The target is D-ribose pyranase, a bacterial protein, and the binder is a helical minibinder of 75 residues. Every structure and every verdict on binding here comes from computation, not from experiment.

Target sequence: MRRGAILVVVFAALCTGLSSGQDWKTKLSGDIRRFGHRNWIVVADSAYPLQTSPGIETIVVDADQLTVIGQVIDDLRDAKHVRAVVYTDSELSFVPEQDAKGVGAYREALAKLLSSQVAHQRLPHGQILEKLDQAGKSFKVLIIKTPLTIPYTSVFFQLDCGYWSNEAEARLRAAMGSSVK

Starting design: SHEEERLEREIDRIIEEVERLSGERQFRSKYETLKAILRALGFSEQESLEILLEAFRMLLALVRAMAAARQRHRQ

Predicted starting complex, target first:
């Protein structure tokens, strides 16, 4: 087989990998259109538990975790009907490099990705799992599990109404209390 | 050899960038599989690495073009 012909075949074989990767992006985009307040999207490392609440849907992807997180951020930025409160594991800041090679670089890259997220909170991992279990009893939660093998690296996007603020909700509740009197 | 080691390092670098830009992580395993196939077809280690390097360079160019197109549509 001539070198030019084998090069074309090898390149074509590589390109099939690009086609395989579009399925999770299409799933994510479709779910965001269907989701509203009370739904969640999670990007999780490979050891993240498979939870049993009926609303929790887990998909496994062969994609880099920071890339998946970036894609979720980009898709949510374009969505007018939802906005995110982002949770990350408070444990992540304390994982030493010697126990999880690459965690320092991950923390730095994650911080850059999340720098535009106004509503970002850190909570103990177990507390975030409890929030997901509760939400998953009645509402859909999408877990995108990646091959990452660094613990406490998951990023949790709690969705809220994109056109209703906490301040507006508080004013509404105050008005309702006054009117009832 | 020195040249084979250089080719491997360059391919490794390209795979890392392709995986970063595409979000797909299957390219390391595709590289290993394709190299084994080329060797079984009778190509030397160096010939196999040269073919793979050129193919990965073409893939990187494609992935970069795709990423640039997506950025324009978002803005």
């Amino acid at each position: 087989m001539r070198r030019g012909a084998i090069l074309v075949v090898v390149f074509a074989a590589l390109c099939t990998g690009l086609s395989s990767g579009q399925d999770w992006k299409t799933k994510l985009s479709g779910d965001i259109r269907r989701f509203g307040h009370r739904n969640w999207i999670v990007v999780a490392d490979s050891a993240y538990p498979l939870q049993t609440s009926p609303g929790i849907e887990t998909i496994v992807v062969d994609a880099d975790q920071l890339t998946v997180i970036g894609q979720v951020i980009d898709d949510l930025r374009d969505a007018k009907h939802v906005r995110a409160v982002v949770y990350t594991d408070s444990e992540l800041s304390f994982v030493p490099e010697q126990d999880a090679k690459g965690v320092g670089a991950y923390r730095e890259a994650l911080a850059k990705l999340l720098s535009s997220q106004v509503a970002h909170q850190r909570l103990p991992h177990g507390q975030i799992l409890e929030k997901l279990d509760q939400a998953g009893k009645s509402f859909k939660v999408l877990i995108i599990k990646t091959p990452l093998t660094i613990p406490y690296t998951s990023v949790f996007f709690q969705l809220d109404c994109g056109y209703w603020s906490n301040e507006a909700e508080a004013r509404l509740r105050a008005a309702m209390g006054s009117s009832v009197k | 050899s020195h040249e084979e080691e250089r080719l491997e390092r360059e391919i490794d670098r390209i795979i890392e960038e392709v995986e970063r830009l595409s979000g797909e992580r299957q390219f390391r395993s595709k590289y290993e599989t394709l190299k084994a196939i080329l060797r079984a077809l009778g190509f030397s280690e160096q010939e196999s690495l040269e073919i793979l390097l050129e193919a990965f360079r073409m893939l990187l160019a494609l992935v970069r073009a795709m990423a640039a197109a997506r950025q324009r549509h978002r803005q």

The binder's second and third helices lie against a greasy stretch of the target running from Ile6 to Leu18. Binder residues Phe27, Leu34, Phe56 and Leu59 gather around the target's Leu14, while Ala55 and Met58 meet its Phe11. Polar contacts border this patch: the binder's Lys30 hydrogen bonds to the target's Ala13 and Thr16, and its Glu50 and Arg74 form salt bridges with the target's Arg3 and Asp74. Each step makes one edit to the working design, the best one so far.

What happens when binder Arg70 changes to His? This arginine on the third helix only grazes the target's Gln22 and Lys25.

Result: The edit scores level with the working design and is set aside. Histidine brushes the target's Lys25, Ser29, Gln71 and Asp75, apparently trading one loose fit for another.

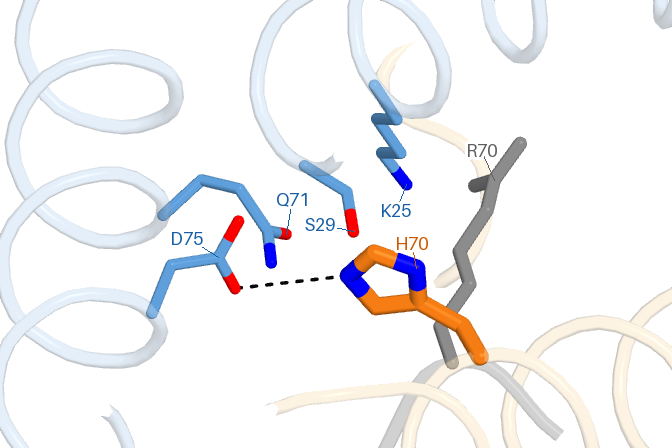
Arg70 to His near target Lys25, Ser29, Gln71 and Asp75, with the old binder overlaid on the new pose, the old side chain gray, the new one orange and target residues blue. Dashes in these pictures mark polar contacts in a single prediction; only those that persist from model to model count as bonds in the text.

How does Glu54 to Asp fare? On the binder's third helix, Glu54 rests against the target's Leu7.

Result: The two score about the same, so Glu54 stays. The shorter acid keeps the Leu7 contact and pairs with the target's Arg3. Binder Glu50 already engages that arginine, so a second partner may add little.

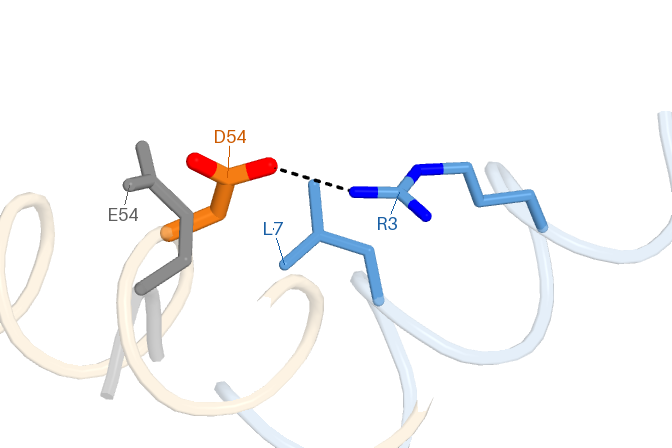
Glu54 to Asp, with target Arg3 and Leu7.

What about Phe43 to Ile? This binder loop residue leans on the target's Ile6.

Result: A tie, and Phe43 remains. Isoleucine covers Ile6 too, suggesting that an aromatic ring is optional. Elsewhere, binder Arg74 gains a salt bridge to target Asp78, while binder Ala55 loses contact with target Phe11.

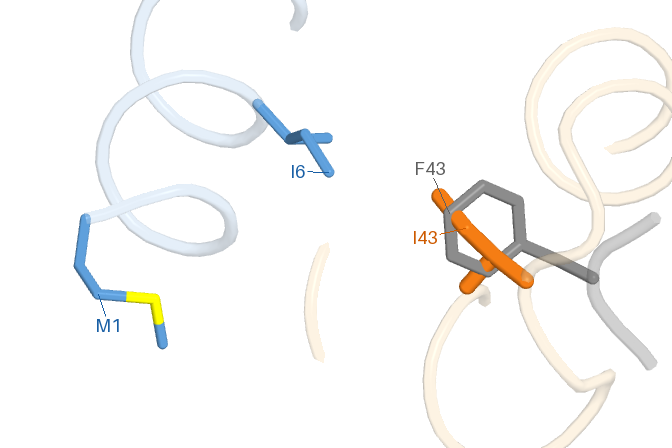
Phe43 to Ile, with target Met1 and Ile6.

What does reversing a charge do, with binder Arg25 to Asp? The arginine sits in a loop, just within reach of the target's Asp62.

Result: The variant scores on a par with the working design and is dropped. Aspartate finds no lasting partner, and the original contact was probably too faint to matter.

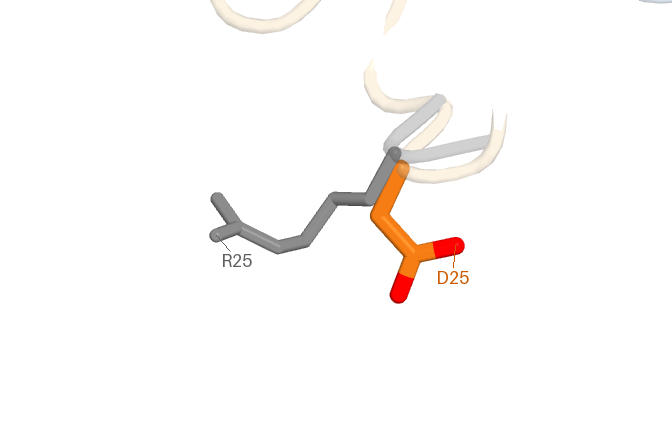
Arg25 to Asp, with the old binder overlaid on the new pose and no target residue near enough to draw.

How does the binder's first helix respond to Glu19 to Pro? Glu19 has no stable contact with the target.

Result: There is no clear change, and Glu19 is kept. Proline skims the target's Thr67, binder Gln26 lets go of target Gly17, and binder Lys30 loses its hydrogen bond to target Ala13. Proline often disrupts helices, but this spot near the helix's end may be forgiving.

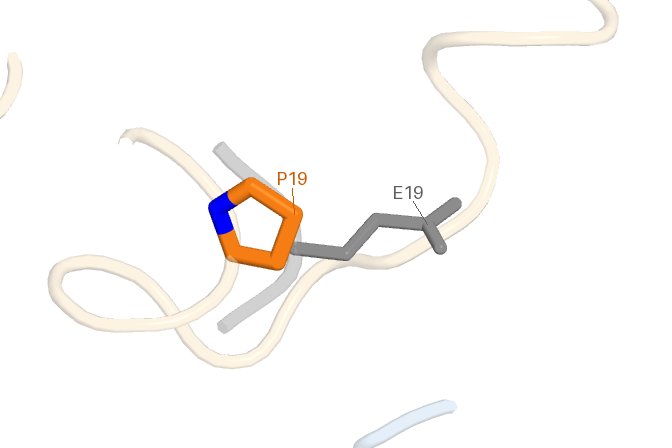
Glu19 to Pro, with no target residue near enough to draw.

And binder Ala55 to Val? The alanine's methyl group, on the third helix, sits against the target's Val10 and Phe11.

Result: Valine scores below the working design and is rejected. The variant cannot be placed reliably on the target, so its contacts are unknown. A likely explanation is that the helices meet too closely here for a branched side chain.

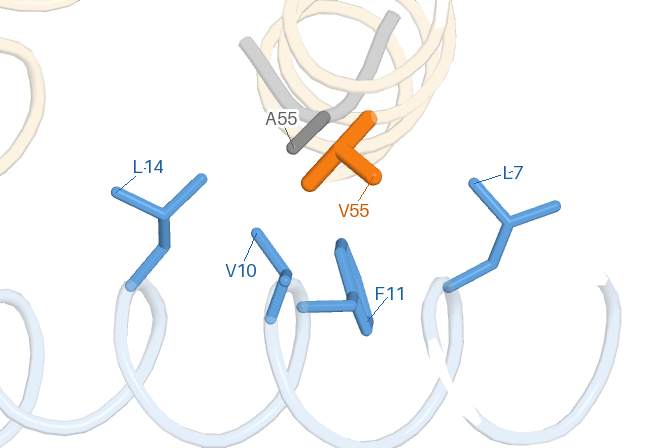
Ala55 to Val, with target Leu7, Val10, Phe11 and Leu14.

What comes of binder Glu24 to Met? From the loop after the first helix, Glu24 makes glancing contact with the target's Gly17, Gly21, Trp24 and Asp62.

Result: This scores above the working design and replaces it. Methionine settles onto the target's Leu18 and Gly21, where a flexible, nonpolar chain plausibly fits better than an acid.

The neighbors shift as well. Binder Leu21 and Ser22 gain backbone hydrogen bonds to target Lys25 and Gln22, respectively, and binder Lys30 bonds to the backbone of target Leu14. Meanwhile, binder Gln26 releases target Gly17, and binder Phe27 releases target Leu14.

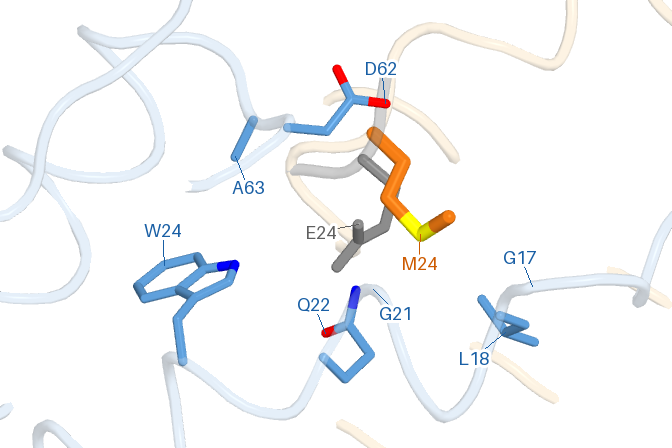
Glu24 to Met, with target Gly17, Leu18, Gly21, Gln22, Trp24 and Asp62.

With Met24 in place, what does Leu52 to Phe do? This residue on the binder's third helix hardly reaches the target's Val10.

Result: The scores are comparable, so Leu52 stays. The ring does press on Val10, and binder Ile51 picks up target Leu7, but extra contact at this margin seems to count for little.

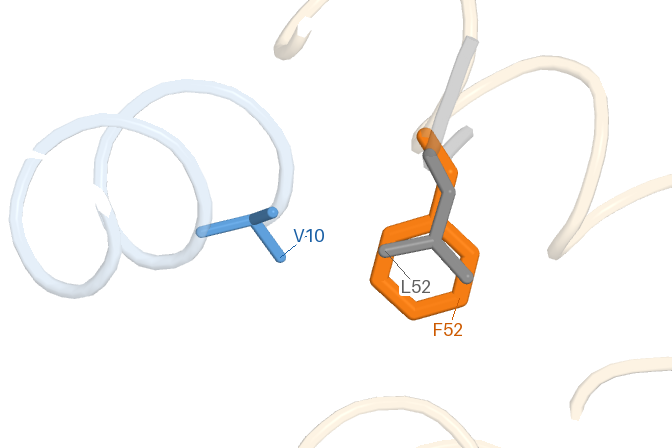
Leu52 to Phe, with target Val10.

How does binder Arg70 to His fare in this setting? Arg70 now lies against the target's Lys25, putting two positive charges close together.

Result: Histidine scores above the working design and is carried forward. It keeps the Lys25 contact and, being mostly neutral, probably relieves the repulsion. Before Met24 arrived, the arginine only grazed that lysine, which could explain why the same edit made no difference then.

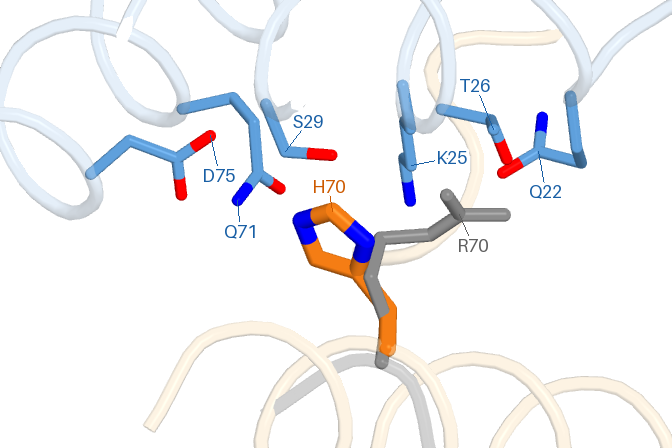
Arg70 to His, with target Gln22, Lys25, Ser29, Gln71 and Asp75.

What about Gln75 to Asn, at the binder's tail? The glutamine has no regular partner on the target.

Result: It scores much the same, and Gln75 remains. Asparagine is equally unengaged, as might be expected of a loose chain end. Far away, binder Glu54 loses a salt bridge it has since formed with target Arg3.

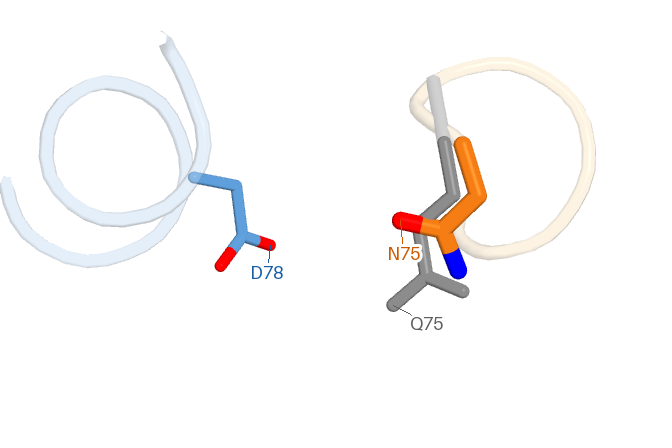
Gln75 to Asn, with target Asp78.

What follows from Leu38 to Ile? On the binder's second helix, Leu38 touches the target's Ile6.

Result: Neither comes out ahead, so leucine stays. Isoleucine contacts the target's Val10 instead, and binder Phe27 returns to target Leu14. One nonpolar arrangement appears to stand in for the other.

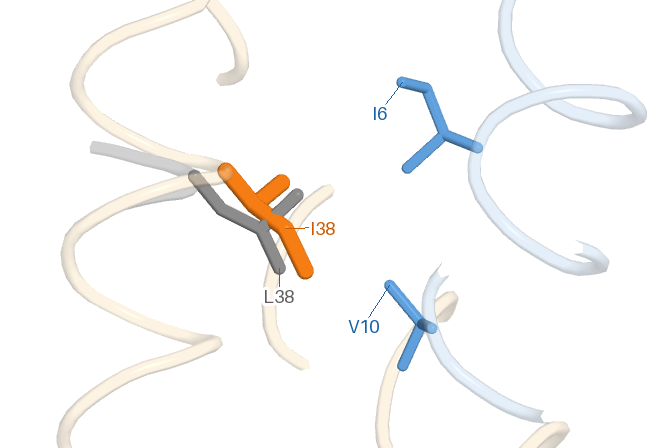
Leu38 to Ile, with target Ile6 and Val10.

What does trimming binder Arg20 to Ala do? This arginine on the first helix lightly brushes the target's Thr67.

Result: The edit scores level and is not kept. Alanine brushes Thr67 as well, so the long, charged side chain probably contributes little to the interface.

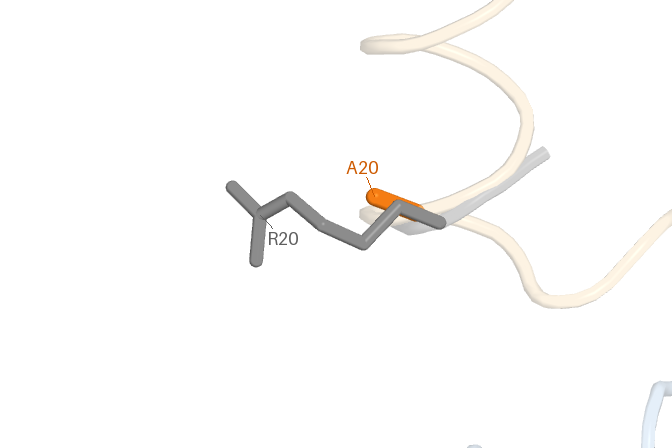
Arg20 to Ala, with no target residue near enough to draw.

How about binder Ser22 to Thr? At the end of the first helix, the serine's backbone hydrogen bonds to the target's Gln22.

Result: Threonine scores above serine and joins Met24 and His70 in the working design. It preserves the hydrogen bond and also nestles against Gln22, so its extra methyl group likely fills some free space. The gain comes even though binder Glu54 loses its salt bridge to target Arg3.

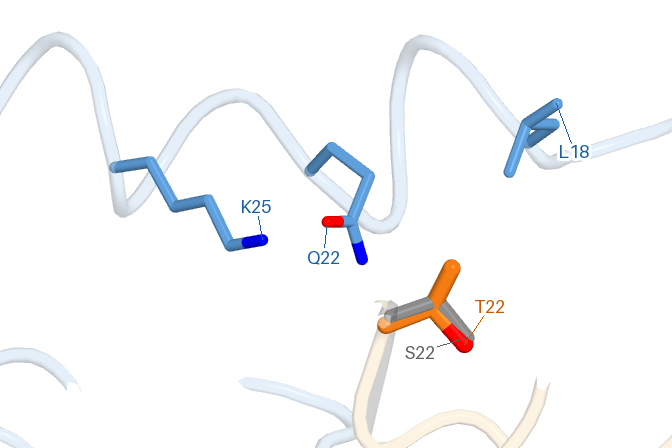
Ser22 to Thr, with target Leu18, Gln22 and Lys25.

What happens with binder Phe43 to Tyr? The phenylalanine still rests on the target's Ile6.

Result: The score holds steady, and Phe43 is retained. Tyrosine keeps that contact and hydrogen bonds to the backbone of target Met1, while binder Leu38 gains target Val10. A bond to a chain end that is probably mobile may be worth little.

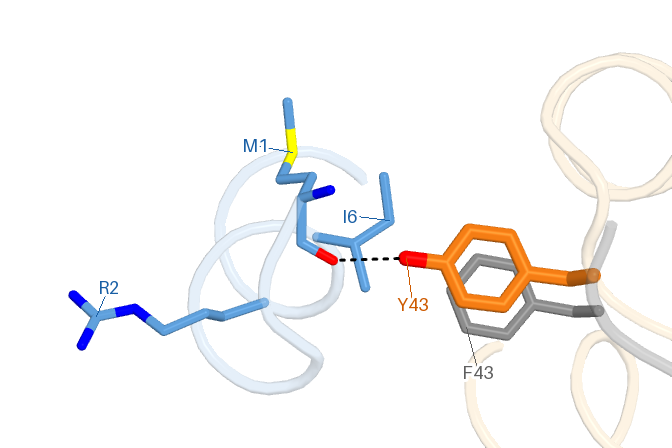
Phe43 to Tyr, with target Met1, Arg2 and Ile6.

Does binder Glu54 to Asp behave differently now? Glu54 lies on the target's Leu7, currently without a salt bridge to its Arg3.

Result: Again the two score alike, and Glu54 stays. Aspartate keeps Leu7 and forms the bridge, reinforcing the impression that a second acid on Arg3 has little effect.

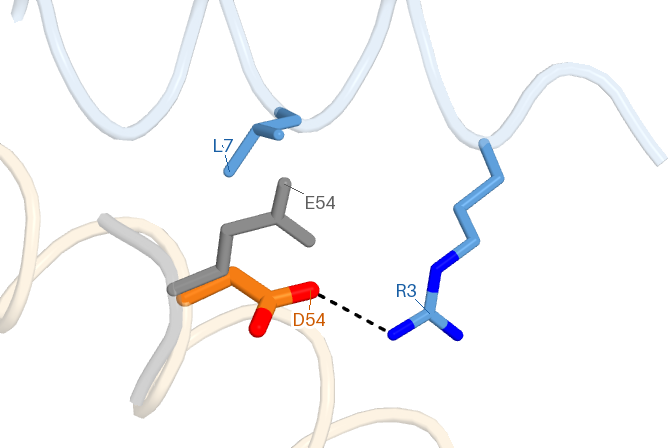
Glu54 to Asp, with target Arg3 and Leu7.

What about Met58 to Trp? From the binder's third helix, the methionine spans the target's Leu7 and Phe11.

Result: Tryptophan scores even with methionine and is passed over. It keeps both contacts and adds target Val8, while binder Leu38 and Ile51 gain target Val10 and Leu7, respectively. The contacts do not explain why this wider coverage brings no benefit.

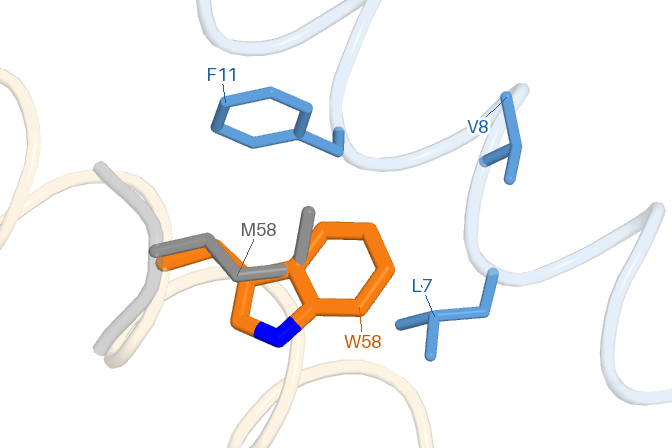
Met58 to Trp, with target Leu7, Val8 and Phe11.

How does binder Leu21 to Phe turn out? This first-helix residue hydrogen bonds through its backbone to the target's Lys25.

Result: Another draw, leaving Leu21 in place. Phenylalanine makes the same bond, and binder Leu38 picks up target Val10. A backbone contact presumably works with either side chain.

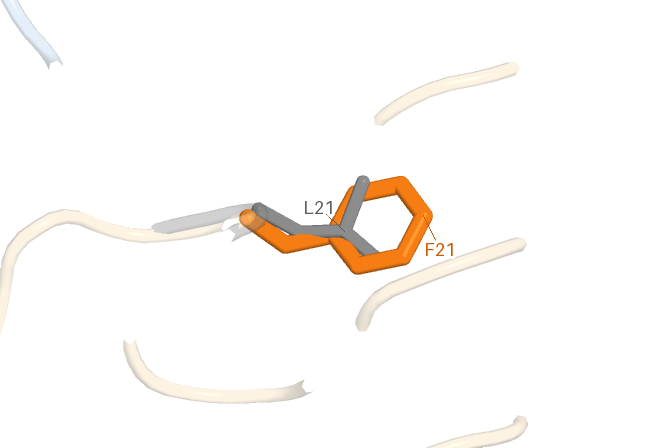
Leu21 to Phe, with no target residue near enough to draw.

And binder Met24 to Asn? The methionine lies across the target's Leu18, Gly21 and Gln22.

Result: Asparagine scores far below the working design, so Met24 stays. It hydrogen bonds to the backbone of target Gly17 but gives up all the methionine's packing. Binder Thr22 loses its hold on target Gln22, and binder Lys30 its bond to target Leu14. New contacts from binder Phe27 to target Gly17 and binder Leu59 to target Leu18 do not compensate. Taken with the glutamate, this suggests that the site prefers a long, nonpolar side chain, which may also steady the neighboring residues.

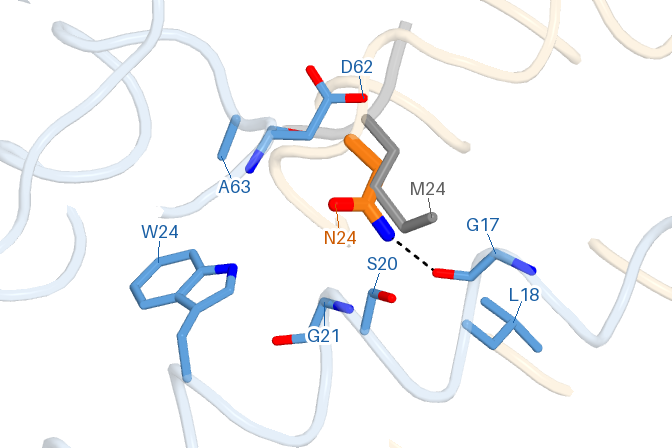
Met24 to Asn, with target Gly17, Leu18, Gly21, Trp24 and Asp62.

The best design overall carries Ser22 to Thr, Glu24 to Met and Arg70 to His. It scores far above the starting design, and its interface is predicted with confidence.

Final design: SHEEERLEREIDRIIEEVERLTGMRQFRSKYETLKAILRALGFSEQESLEILLEAFRMLLALVRAMAAAHQRHRQ

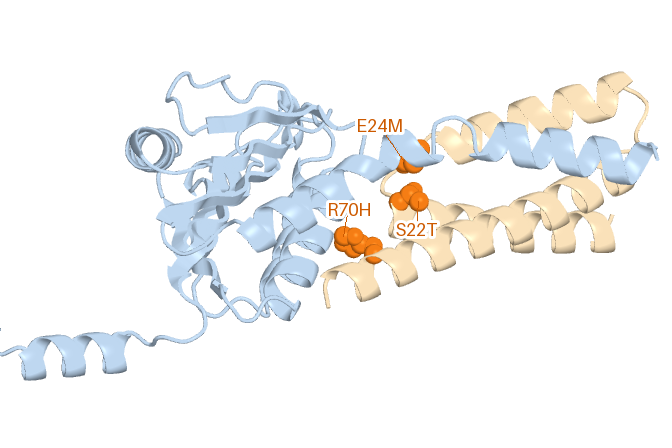
The whole final complex, with the target pale blue, the binder pale orange and the side chains that differ from the start as orange spheres.

What does this target want from a binder? The predictions favor nonpolar cover along its greasy helix. Binder Phe43 and Ile51 cover target Ile6, Ala55 and Met58 meet target Phe11, Leu34, Phe56 and Leu59 surround target Leu14, and Leu62, Val63 and Met66 enclose target Leu18. Most of these binder positions were never varied, so their roles rest on modelled contacts alone. Around them, binder Lys30 bonds to the target's backbone, Glu50 pairs with target Arg3, and Arg74 pairs with target Asp75 and Asp78.

The predicted gains cluster around target residues Leu18 to Lys25. They favor a long, nonpolar methionine at binder position 24, a threonine at 22 against the target's Gln22 and, with Met24 present, a mostly neutral histidine at 70, which in the final design also hydrogen bonds to target Gln71.

The predictions argue for keeping binder position 55 small, and for avoiding polar or acidic side chains at 24 and a positive charge pressed against the target's Lys25. Larger rings at binder positions 21, 52 and 58, or extra polar bonds near the start of the target chain, are tolerated but bring no predicted gain in binding.